Interviewer: Let's start with the surface the binder covers. The target is a BrnT family toxin from Chloroflexota, and the binder is an antibody Fv made of a VH and a VL chain. These are the sequences, with residues numbered straight along each chain.
Target: MWIEDLIWDDYNTEHIAWHQVERREVEEAVWGDVWFKKGPGKKRYYAYSQTREGRYLFVVLDREYDNYFYVVTARDMDDNDKRLYRRGRRR
Starting VH and VL: VH: QVQLVQSGAEVKKPGSSVKVSCKASGGTYSRLDISWVRQAPGQGLEWMGRIILLIARANYAQKFQGRVTITADKSTSTAYMELSSLRSEDTAVYYCARIVFSPDSDSDYFDYWGQGTLVTVSS VL: DIQMTQSPSSVSASVGDRVTITCRASQGISSYLAWYQQTPGKAPKLLIYAASTLQSGVPSRFSGSGSGTDFTLTISSLQPEDFATYYCQQDYSDPFTFGPGTKVDIK

Folding the sequences together gives this model.
């Protein structure tokens, strides 16, 4: 899957801070070895990846035109997320 | 409440350019997306393109690619539409409209419209 | 591009009449359809989105239905302020496109 860039604003930067996630960590995860899953609706995608330091992140993205993606939220993976991530990467 | 206020009517000669402004006020969500839609006299609505104000990234209908430029100034919440190489058939009312995405309905729609800007192209 | 058509192109009606307007998409668009009302000299006004969801402040005499390719706007009892042109618009994919409009005139 192709991502041209991520869309950031003050709202979503502050929102992910509630999960103790920094913009830098989402950038590392998304531009690294990432596994994407299509979410519900016409825009929603889920990204499963790790930061450079190995932190497991789950990122919710909304696809805009020209493959720009708005970062809706980001948090640590729970055990179920890690299970899906490991299975997805084997494909 | 969101308001969209457009610049005033213009009379232009063929071959010239026009730049219409659209100032948004009242919204606090920074994901503001503005479309431009025109309506020739007695005709229907024609979507020209859109811009996400925050990143100033525009997307255009193919019919207008190469003649239209949509820009934004996020500090003033203002979008601009410039149409070049004007012809008499470009005589129309030009509207800006806010695109809203509703996650609950998974829908994009134009909930607020500017008052329109009449552009008349005549020799 | 997804082409939108509307029927009828115009209708003459009296206050109190039930008016039904149809909209057809050139491909399936699920429920990604909106309806707009435009009175002469004014900007369009959103009535309905997601095929059937009424926008806040829009009178309950307006209703929408349909999915896939065929959609309907109904005005259950026409009022004097409802004489206008009605446009459908798909939001399934870029470019978003409008129908050609249906003019509702006083009889």
């Amino acid at each position: 899957m192709w991502i041209e860039d991520l869309i950031w604003d003050d709202y979503n930067t502050e929102h992910i801070a509630w999960h103790q996630v920094e913009r830098r960590e989402v950038e590392e995860a998304v531009w690294g070895d990432v596994w994407f899953k299509k979410g519900p609706g016409k825009k929603r995608y889920y990204a499963y990846s790790q930061t450079r330091e190995g932190r497991y992140l789950f990122v919710v993205l909304d696809r805009e035109y020209d493959n720009y993606f708005y970062v809706v939220t980001a948090r640590d993976m729970d055990d179920n997320d890690k299970r899906l991530y490991r299975r997805g990467r084997r494909r | 409440q969101v308001q969209l206020v457009q610049s005033g009517a213009e009379v232009k000669k063929p071959g010239s350019s026009v730049k219409v402004s659209c100032k948004a006020s009242g919204g606090t969500y920074s994901r503001l997306d503005i479309s431009w839609v025109r309506q020739a006299p007695g005709q229907g609505l024609e979507w020209m393109g859109r811009i996400i104000l925050l990143i100033a990234r525009a997307n255009y209908a193919q019919k207008f690619q190469g003649r239209v430029t949509i820009t934004a100034d996020k500090s003033t919440s203002t979008a601009y539409m410039e149409l070049s190489s004007l012809r008499s058939e470009d005589t129309a009312v030009y509207y800006c409209a806010r695109i809203v995405f509703s996650p609950d309905s998974d829908s994009d729609y134009f909930d607020y419209w500017g008052q329109g800007t009449l552009v008349t192209v005549s020799s | 591009d997804i082409q939108m058509t509307q029927s009828p192109s115009s209708v003459s009606a009296s206050v109190g009449d039930r008016v039904t307007i149809t909209c057809r998409a050139s491909q399936g668009i699920s429920s990604y359809l909106a309806w707009y009302q435009q009175t002469p000299g004014k900007a369009p006004k959103l009535l309905i989105y997601a095929a059937s969801t009424l926008q806040s402040g829009v009178p309950s005499r307006f209703s929408g239905s349909g999915s896939g390719t065929d959609f309907t706007l109904t005005i259950s009892s026409l009022q004097p302020e409802d004489f206008a042109t009605y446009y459908c618009q798909q939001d399934y994919s870029d470019p978003f496109t409008f129908g050609p409009g249906t003019k509702v005139d006083i009889k």
What does that surface offer?

Designer: It is a mixed patch. Strands supply Ile7, Glu64 and a group of tyrosines: Tyr65, Tyr68 and Tyr70. A loop carries Gly41 and two lysines, Lys42 and Lys43. Acidic residues, Asp9, Asp10 and Asp66 among them, lie around the edge. In the starting design, VH covers most of this, with CDR-H2 over the strands and CDR-H3 near the lysines, while VL reaches Lys42. Every structure here is a computed model, and each change in binding is a model's score of a predicted interface, not a measurement.

Interviewer: Take VH Asp106Trp, in CDR-H3. How does it fare?

Designer: It is predicted to bind much more weakly, so the parent stays. In the parent, the Asp106 side chain hydrogen-bonds to the backbone of Lys42 and rests against Gly41 and Lys42. The model can't place the tryptophan reliably, so its new contacts are unknown. A likely reason for the drop is the loss of a negative charge beside a lysine.

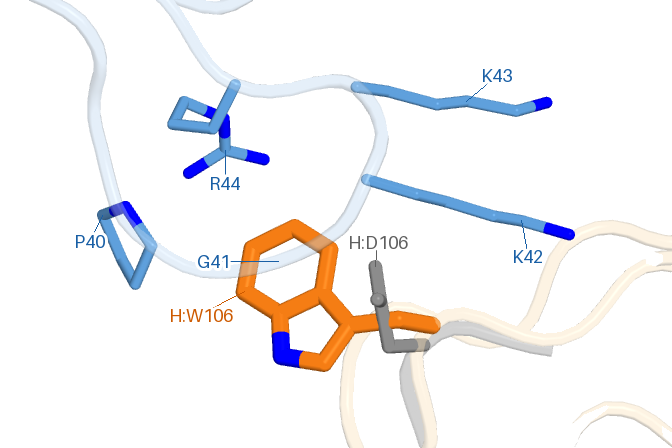
VH Asp106Trp, with the old side chain in gray, the new one in orange, and target residues Pro40, Gly41, Lys42, Lys43 and Arg44 in blue; the variant is laid onto the parent's pose. Here and below, any dashes link polar atoms that lie close in one sampled model; the discussion ignores those that don't recur across predictions.

Interviewer: Staying in CDR-H3, what about VH Phe101Trp, one aromatic for another?

Designer: This variant is a poorer predicted binder, by a plain margin rather than a large one, and the parent is kept. Phe101 lies against Lys43 on the target. Where the tryptophan settles is uncertain in the model. Since both side chains are aromatic, the extra bulk is the likelier problem, though that is only an inference.

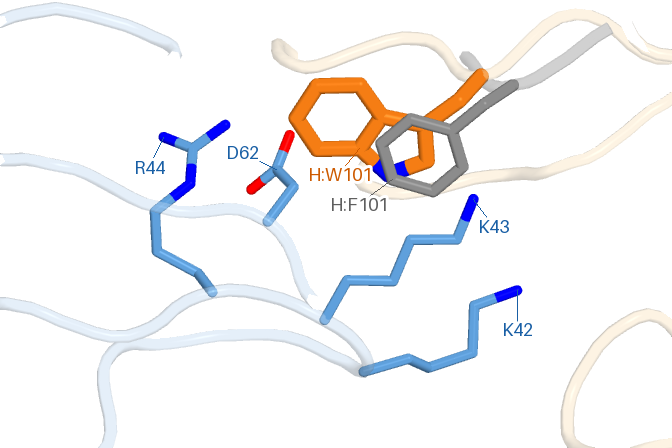
VH Phe101Trp beside target residues Lys42, Lys43, Arg44 and Asp62.

Interviewer: Now the light chain: VL Tyr92Leu, in CDR-L3.

Designer: By the score this one is superior, and it becomes the new parent. The contacts at the site don't explain it, because tyrosine and leucine alike only graze Lys42. The differences appear in VH. Arg50 gains a salt bridge with Glu64, and Ile52 and Leu54 now reach Ile7, while Arg57 loses its salt bridge with Asp66. Those shifts may contribute, but the model doesn't show how a light-chain change would cause them.

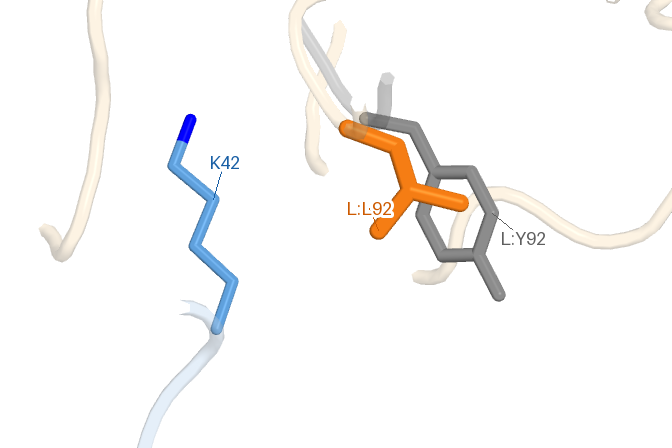
VL Tyr92Leu beside target residue Lys42.

Interviewer: Next is VH Leu54Asp, in CDR-H2.

Designer: That is a far poorer predicted binder, and the parent stands. Leu54 sits against Ile7 and Asp9 of the target. The model has no dependable position for the aspartate. Charge is the probable trouble: the change sets a second acid near Asp9 and offers Ile7 nothing greasy in return.

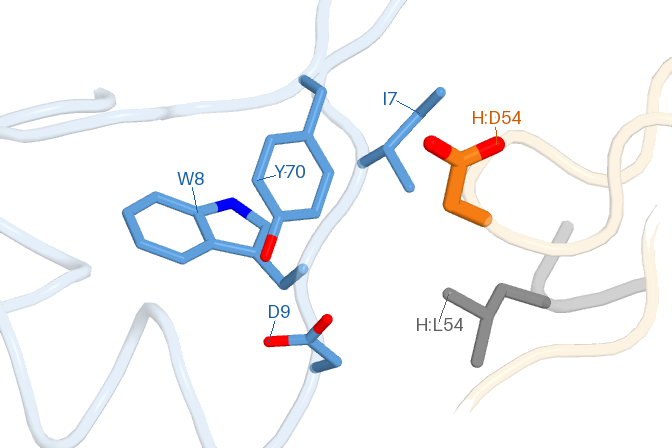
VH Leu54Asp beside target residues Ile7, Trp8, Asp9 and Tyr70, with the variant laid onto the parent's pose.

Interviewer: Back to position 106 of VH, this time with a small polar residue: Asp106Thr.

Designer: Again the predicted binding is much weaker, and the parent is unchanged. Asp106 still has its side-chain hydrogen bond to the Lys42 backbone and its contact with Gly41, whereas the threonine has no settled placement. Threonine can hydrogen-bond too, but it carries no charge. Along with the tryptophan result, that suggests the negative charge matters here.

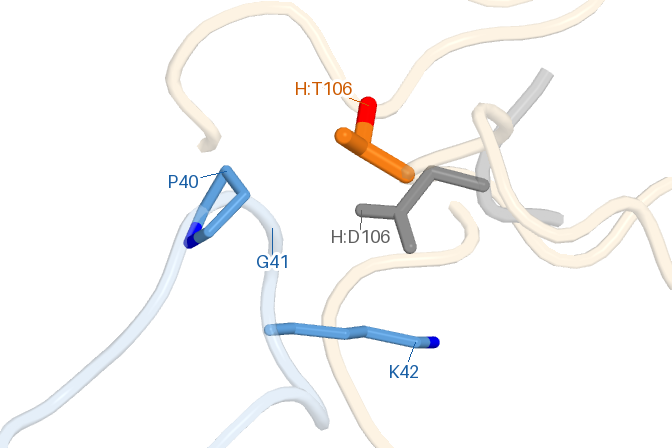
VH Asp106Thr beside target residues Pro40, Gly41 and Lys42.

Interviewer: VH Ile52Val is a gentle trim in CDR-H2. What happens?

Designer: The score falls a long way, so the parent holds. Ile52 touches Ile7, Glu64 and Tyr65, and its backbone hydrogen-bonds to Tyr65. With valine, only the contact with Tyr65 remains. Valine is one carbon smaller, and it seems too short to cover the same ground.

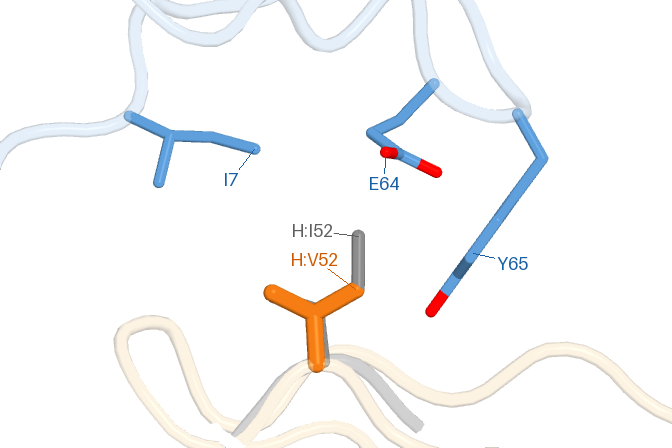
VH Ile52Val beside target residues Ile7, Glu64 and Tyr65.

Interviewer: And its neighbor, VH Ile51Leu?

Designer: Much inferior by the score, and it is not carried forward. The contacts give little help here: Ile51 only brushes Tyr65, and the leucine's position is unclear. The residue may matter more for the shape of its own loop than for touching the target, but nothing in the contacts confirms that.

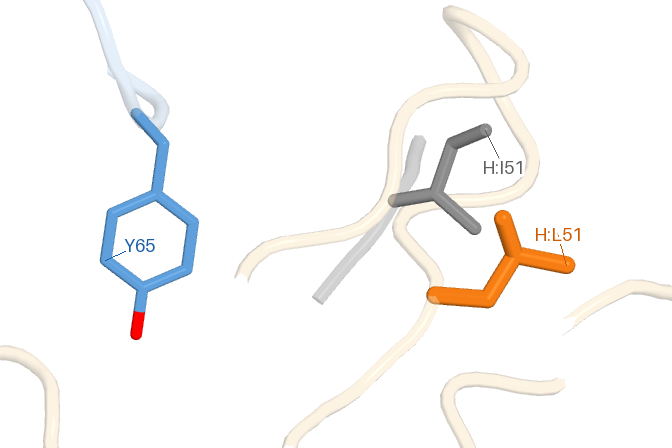
VH Ile51Leu beside target residue Tyr65.

Interviewer: VL Tyr32Glu, in CDR-L1, puts an acid close to a lysine. Does it pay?

Designer: No, the variant is predicted to bind far more weakly, and the parent remains. The Tyr32 side chain hydrogen-bonds to the backbone of Lys42 and also lies against that residue. The glutamate has no clear resting place in the model. Opposite charge looks attractive on paper, but it apparently doesn't make up for the lost aromatic surface.

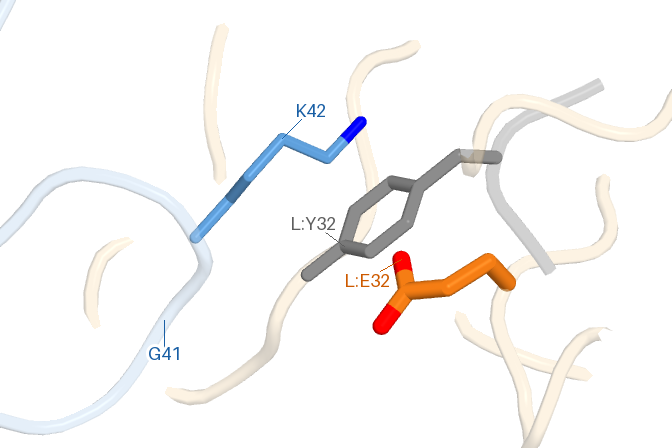
VL Tyr32Glu beside target residues Gly41 and Lys42.

Interviewer: Position 54 of VH comes up again, now as Leu54Gln.

Designer: This variant is a better predicted binder and becomes the parent. Locally it looks like a thinner contact: leucine rests firmly on Ile7 and Asp9, while glutamine makes only light contact with Ile7, Trp8 and Asp9. Elsewhere in VH, Ile55 gains contact with Tyr65, Asp106 with Lys42, and Arg57 a salt bridge with Asp66, at the cost of its hydrogen bond to Tyr68. One reading is that a neutral polar side chain suits this partly acidic edge, where the aspartate's charge does not.

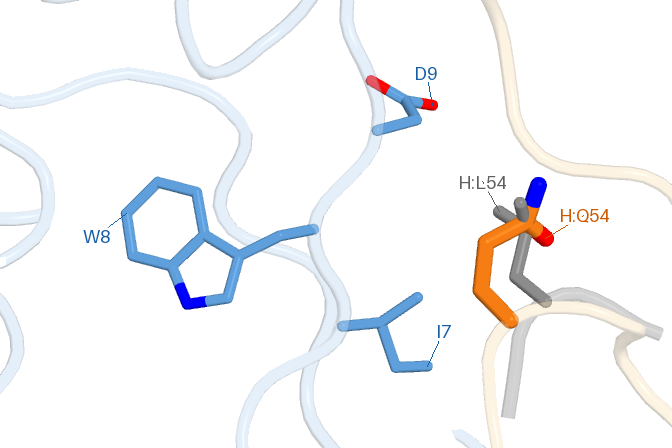
VH Leu54Gln beside target residues Ile7, Trp8 and Asp9.

Interviewer: What about VH Arg50Tyr, also in CDR-H2?

Designer: Predicted binding drops sharply, and the parent is kept. Arg50 forms a salt bridge with Glu64 and lies along Tyr65. The replacement tyrosine isn't placed with any confidence. It could in principle still meet Tyr65, but it has no positive charge to offer Glu64, which is the likeliest loss.

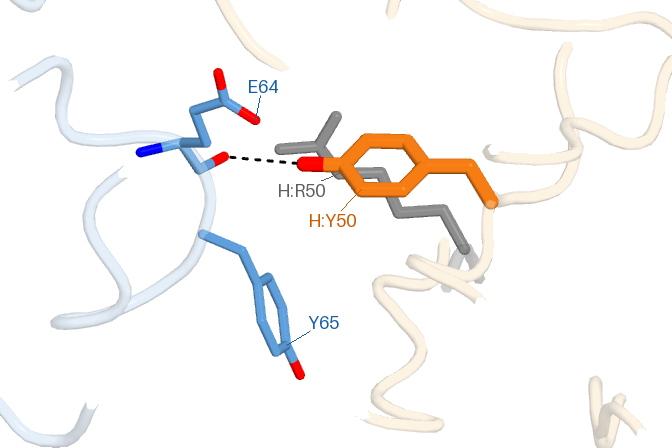
VH Arg50Tyr beside target residues Glu64 and Tyr65.

Interviewer: And the smaller, polar option there, VH Arg50Asn?

Designer: It, too, is far inferior by the score, so the parent stays. The salt bridge with Glu64 is gone, and asparagine keeps only a faint touch on Tyr65. Other VH contacts go as well: Ile52's backbone hydrogen bond to Tyr65, Ile55's contact with Tyr65 and Phe101's with Lys42. Both replacements lack the arginine's charge, which fits the idea that Glu64 needs a positive partner.

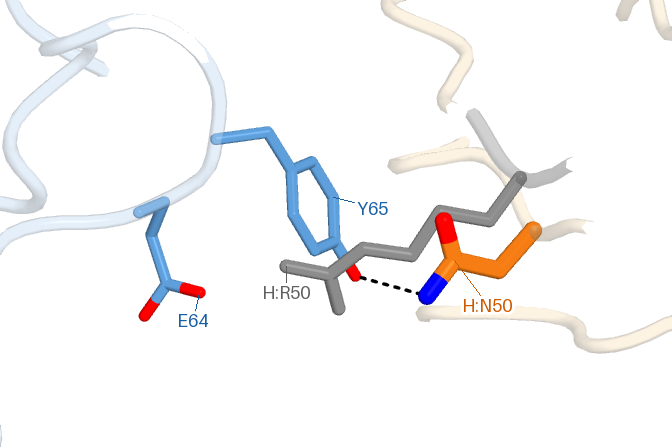
VH Arg50Asn beside target residues Glu64 and Tyr65.

Interviewer: VH Asp108Glu, in CDR-H3, keeps the charge and adds length. What is the result?

Designer: A much poorer predicted binder, with the parent unchanged. Asp108 makes salt bridges with both Lys42 and Lys43. The glutamate has the same charge, yet the model finds no convincing position for it. Charge alone therefore seems not to be enough, and the extra carbon may simply not fit.

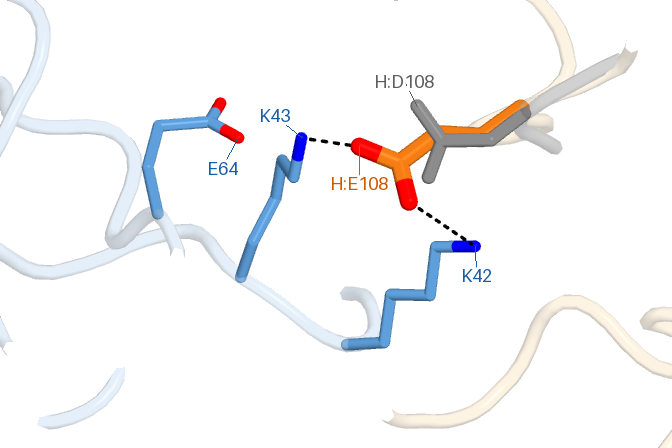
VH Asp108Glu beside target residues Lys42, Lys43 and Glu64.

Interviewer: Position 52 of VH returns as Ile52Leu, the same size but branched differently.

Designer: The predicted binding is far weaker, and the parent carries on. Leucine keeps the backbone hydrogen bond to Tyr65 but loses the side-chain contacts with Ile7, Glu64 and Tyr65. Two other VH contacts vanish: Arg31's backbone hydrogen bond to Asp9 and Asp106's contact with Lys42. Since valine fails here too, the site appears to depend on both the size and the shape of isoleucine.

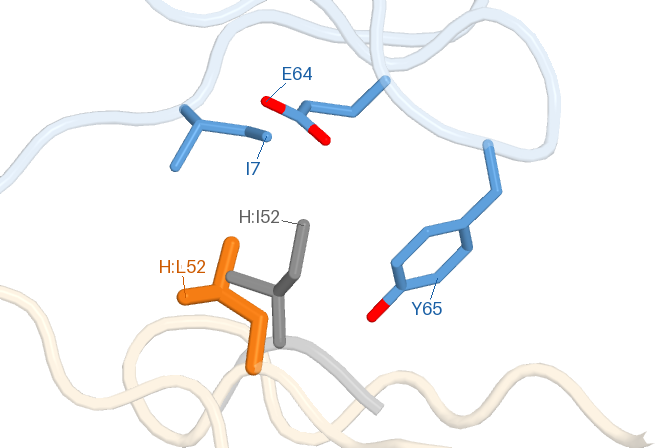
VH Ile52Leu beside target residues Ile7, Glu64 and Tyr65.

Interviewer: Then VH Thr28Ser, in CDR-H1.

Designer: It scores about level with the parent, which is retained. Neither threonine nor serine holds a lasting contact with the target, so a flat result is no surprise. Arg57 of VH picks up a contact with Glu4, but that brings no clear benefit.

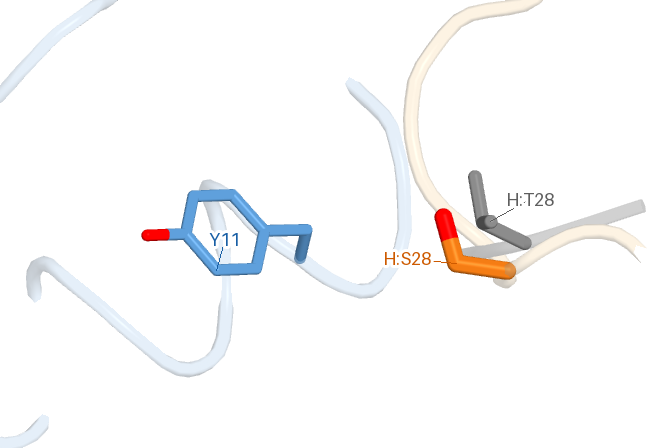
VH Thr28Ser beside target residue Tyr11.

Interviewer: Close by is VH Ser30Gly, which removes the side chain altogether.

Designer: This variant is predicted to bind more tightly, and it becomes the parent. Ser30 rests against Tyr11. Glycine gives that up, and its backbone hydrogen-bonds to Asp10 instead. Having no side chain may let the loop's backbone come closer to the target, though that is an inference.

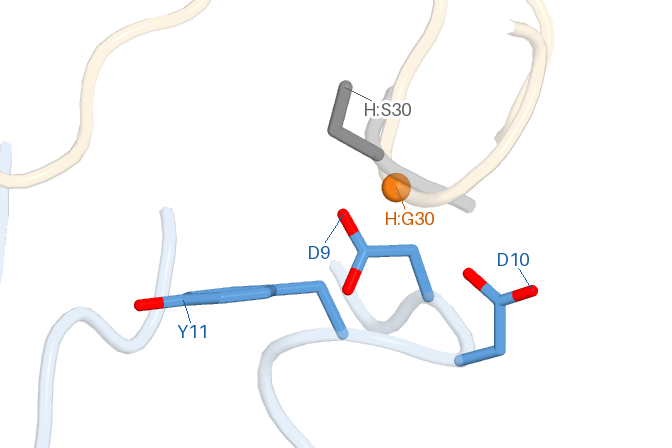
VH Ser30Gly beside target residues Asp9, Asp10 and Tyr11.

Interviewer: And VH Arg31Glu, which reverses a charge in the same loop?

Designer: By the score it is vastly inferior, and the parent stays. Arg31 has a salt bridge with Glu64, touches Asp9 and Tyr70, and hydrogen-bonds to Asp9 through its backbone. Its one awkward neighbor is Lys43, a like charge. The glutamate can't be placed reliably, but it would bring a negative charge to a spot already lined with Asp9 and Glu64, so repulsion is the probable cause.

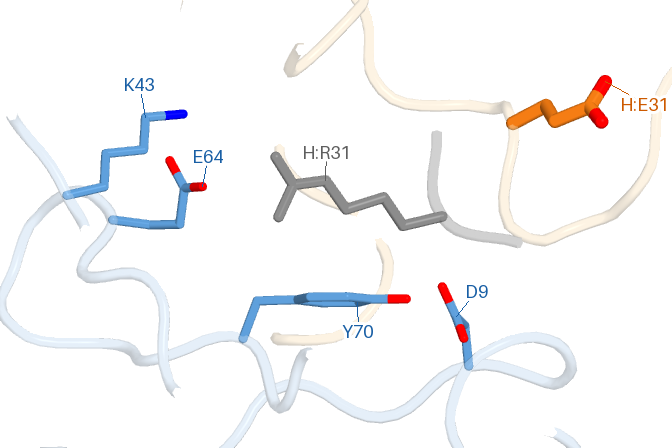
VH Arg31Glu beside target residues Asp9, Lys43, Glu64 and Tyr70, with the variant laid onto the parent's pose.

Interviewer: So which design comes out on top?

Designer: The one carrying VL Tyr92Leu, VH Leu54Gln and VH Ser30Gly. It is predicted to bind far more tightly than the starting design, though whether it really binds is unknown.
Best VH and VL: VH: QVQLVQSGAEVKKPGSSVKVSCKASGGTYGRLDISWVRQAPGQGLEWMGRIILQIARANYAQKFQGRVTITADKSTSTAYMELSSLRSEDTAVYYCARIVFSPDSDSDYFDYWGQGTLVTVSS VL: DIQMTQSPSSVSASVGDRVTITCRASQGISSYLAWYQQTPGKAPKLLIYAASTLQSGVPSRFSGSGSGTDFTLTISSLQPEDFATYYCQQDLSDPFTFGPGTKVDIK

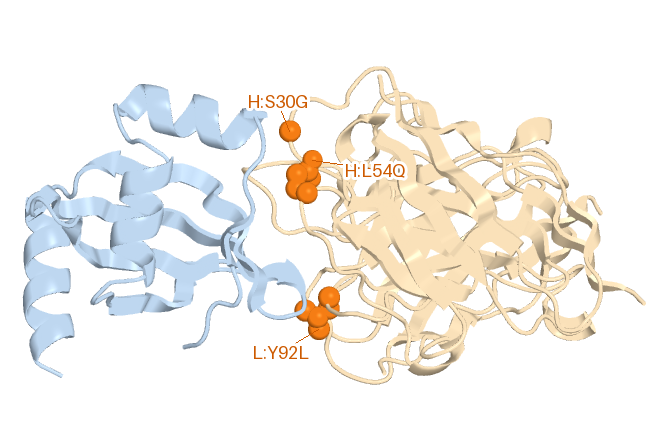
The whole complex of the best design, with the target in pale blue, the binder in pale orange, and the side chains that differ from the start shown as orange spheres.

Interviewer: What does this target want from a binder?

Designer: The predictions favor matching its charges precisely. Near Lys42 and Lys43, they favor aspartate at VH 106 and 108. Uncharged replacements do badly at 106, and the longer glutamate does badly at 108. Opposite Glu64, they favor arginine at VH 50 and 31; losing the charge at 50 or reversing it at 31 is costly.

Over Ile7 and Tyr65, they favor isoleucine at VH 52, with neither valine nor leucine as a substitute. Isoleucine is also favored at VH 51, for reasons the contacts leave open. Against Lys42, VL 32 favors tyrosine over an acid, and VH 101 favors phenylalanine over the bulkier tryptophan.

Around the acidic edge, the advice is to avoid adding negative charge. At VH 54, neutral glutamine scores above leucine, and aspartate far below it. At VH 30, glycine is favored, perhaps because it lets the backbone meet Asp10. Leucine at VL 92 also helps by the score, but its contacts don't say why, so that lesson is the least certain to carry over to another binder.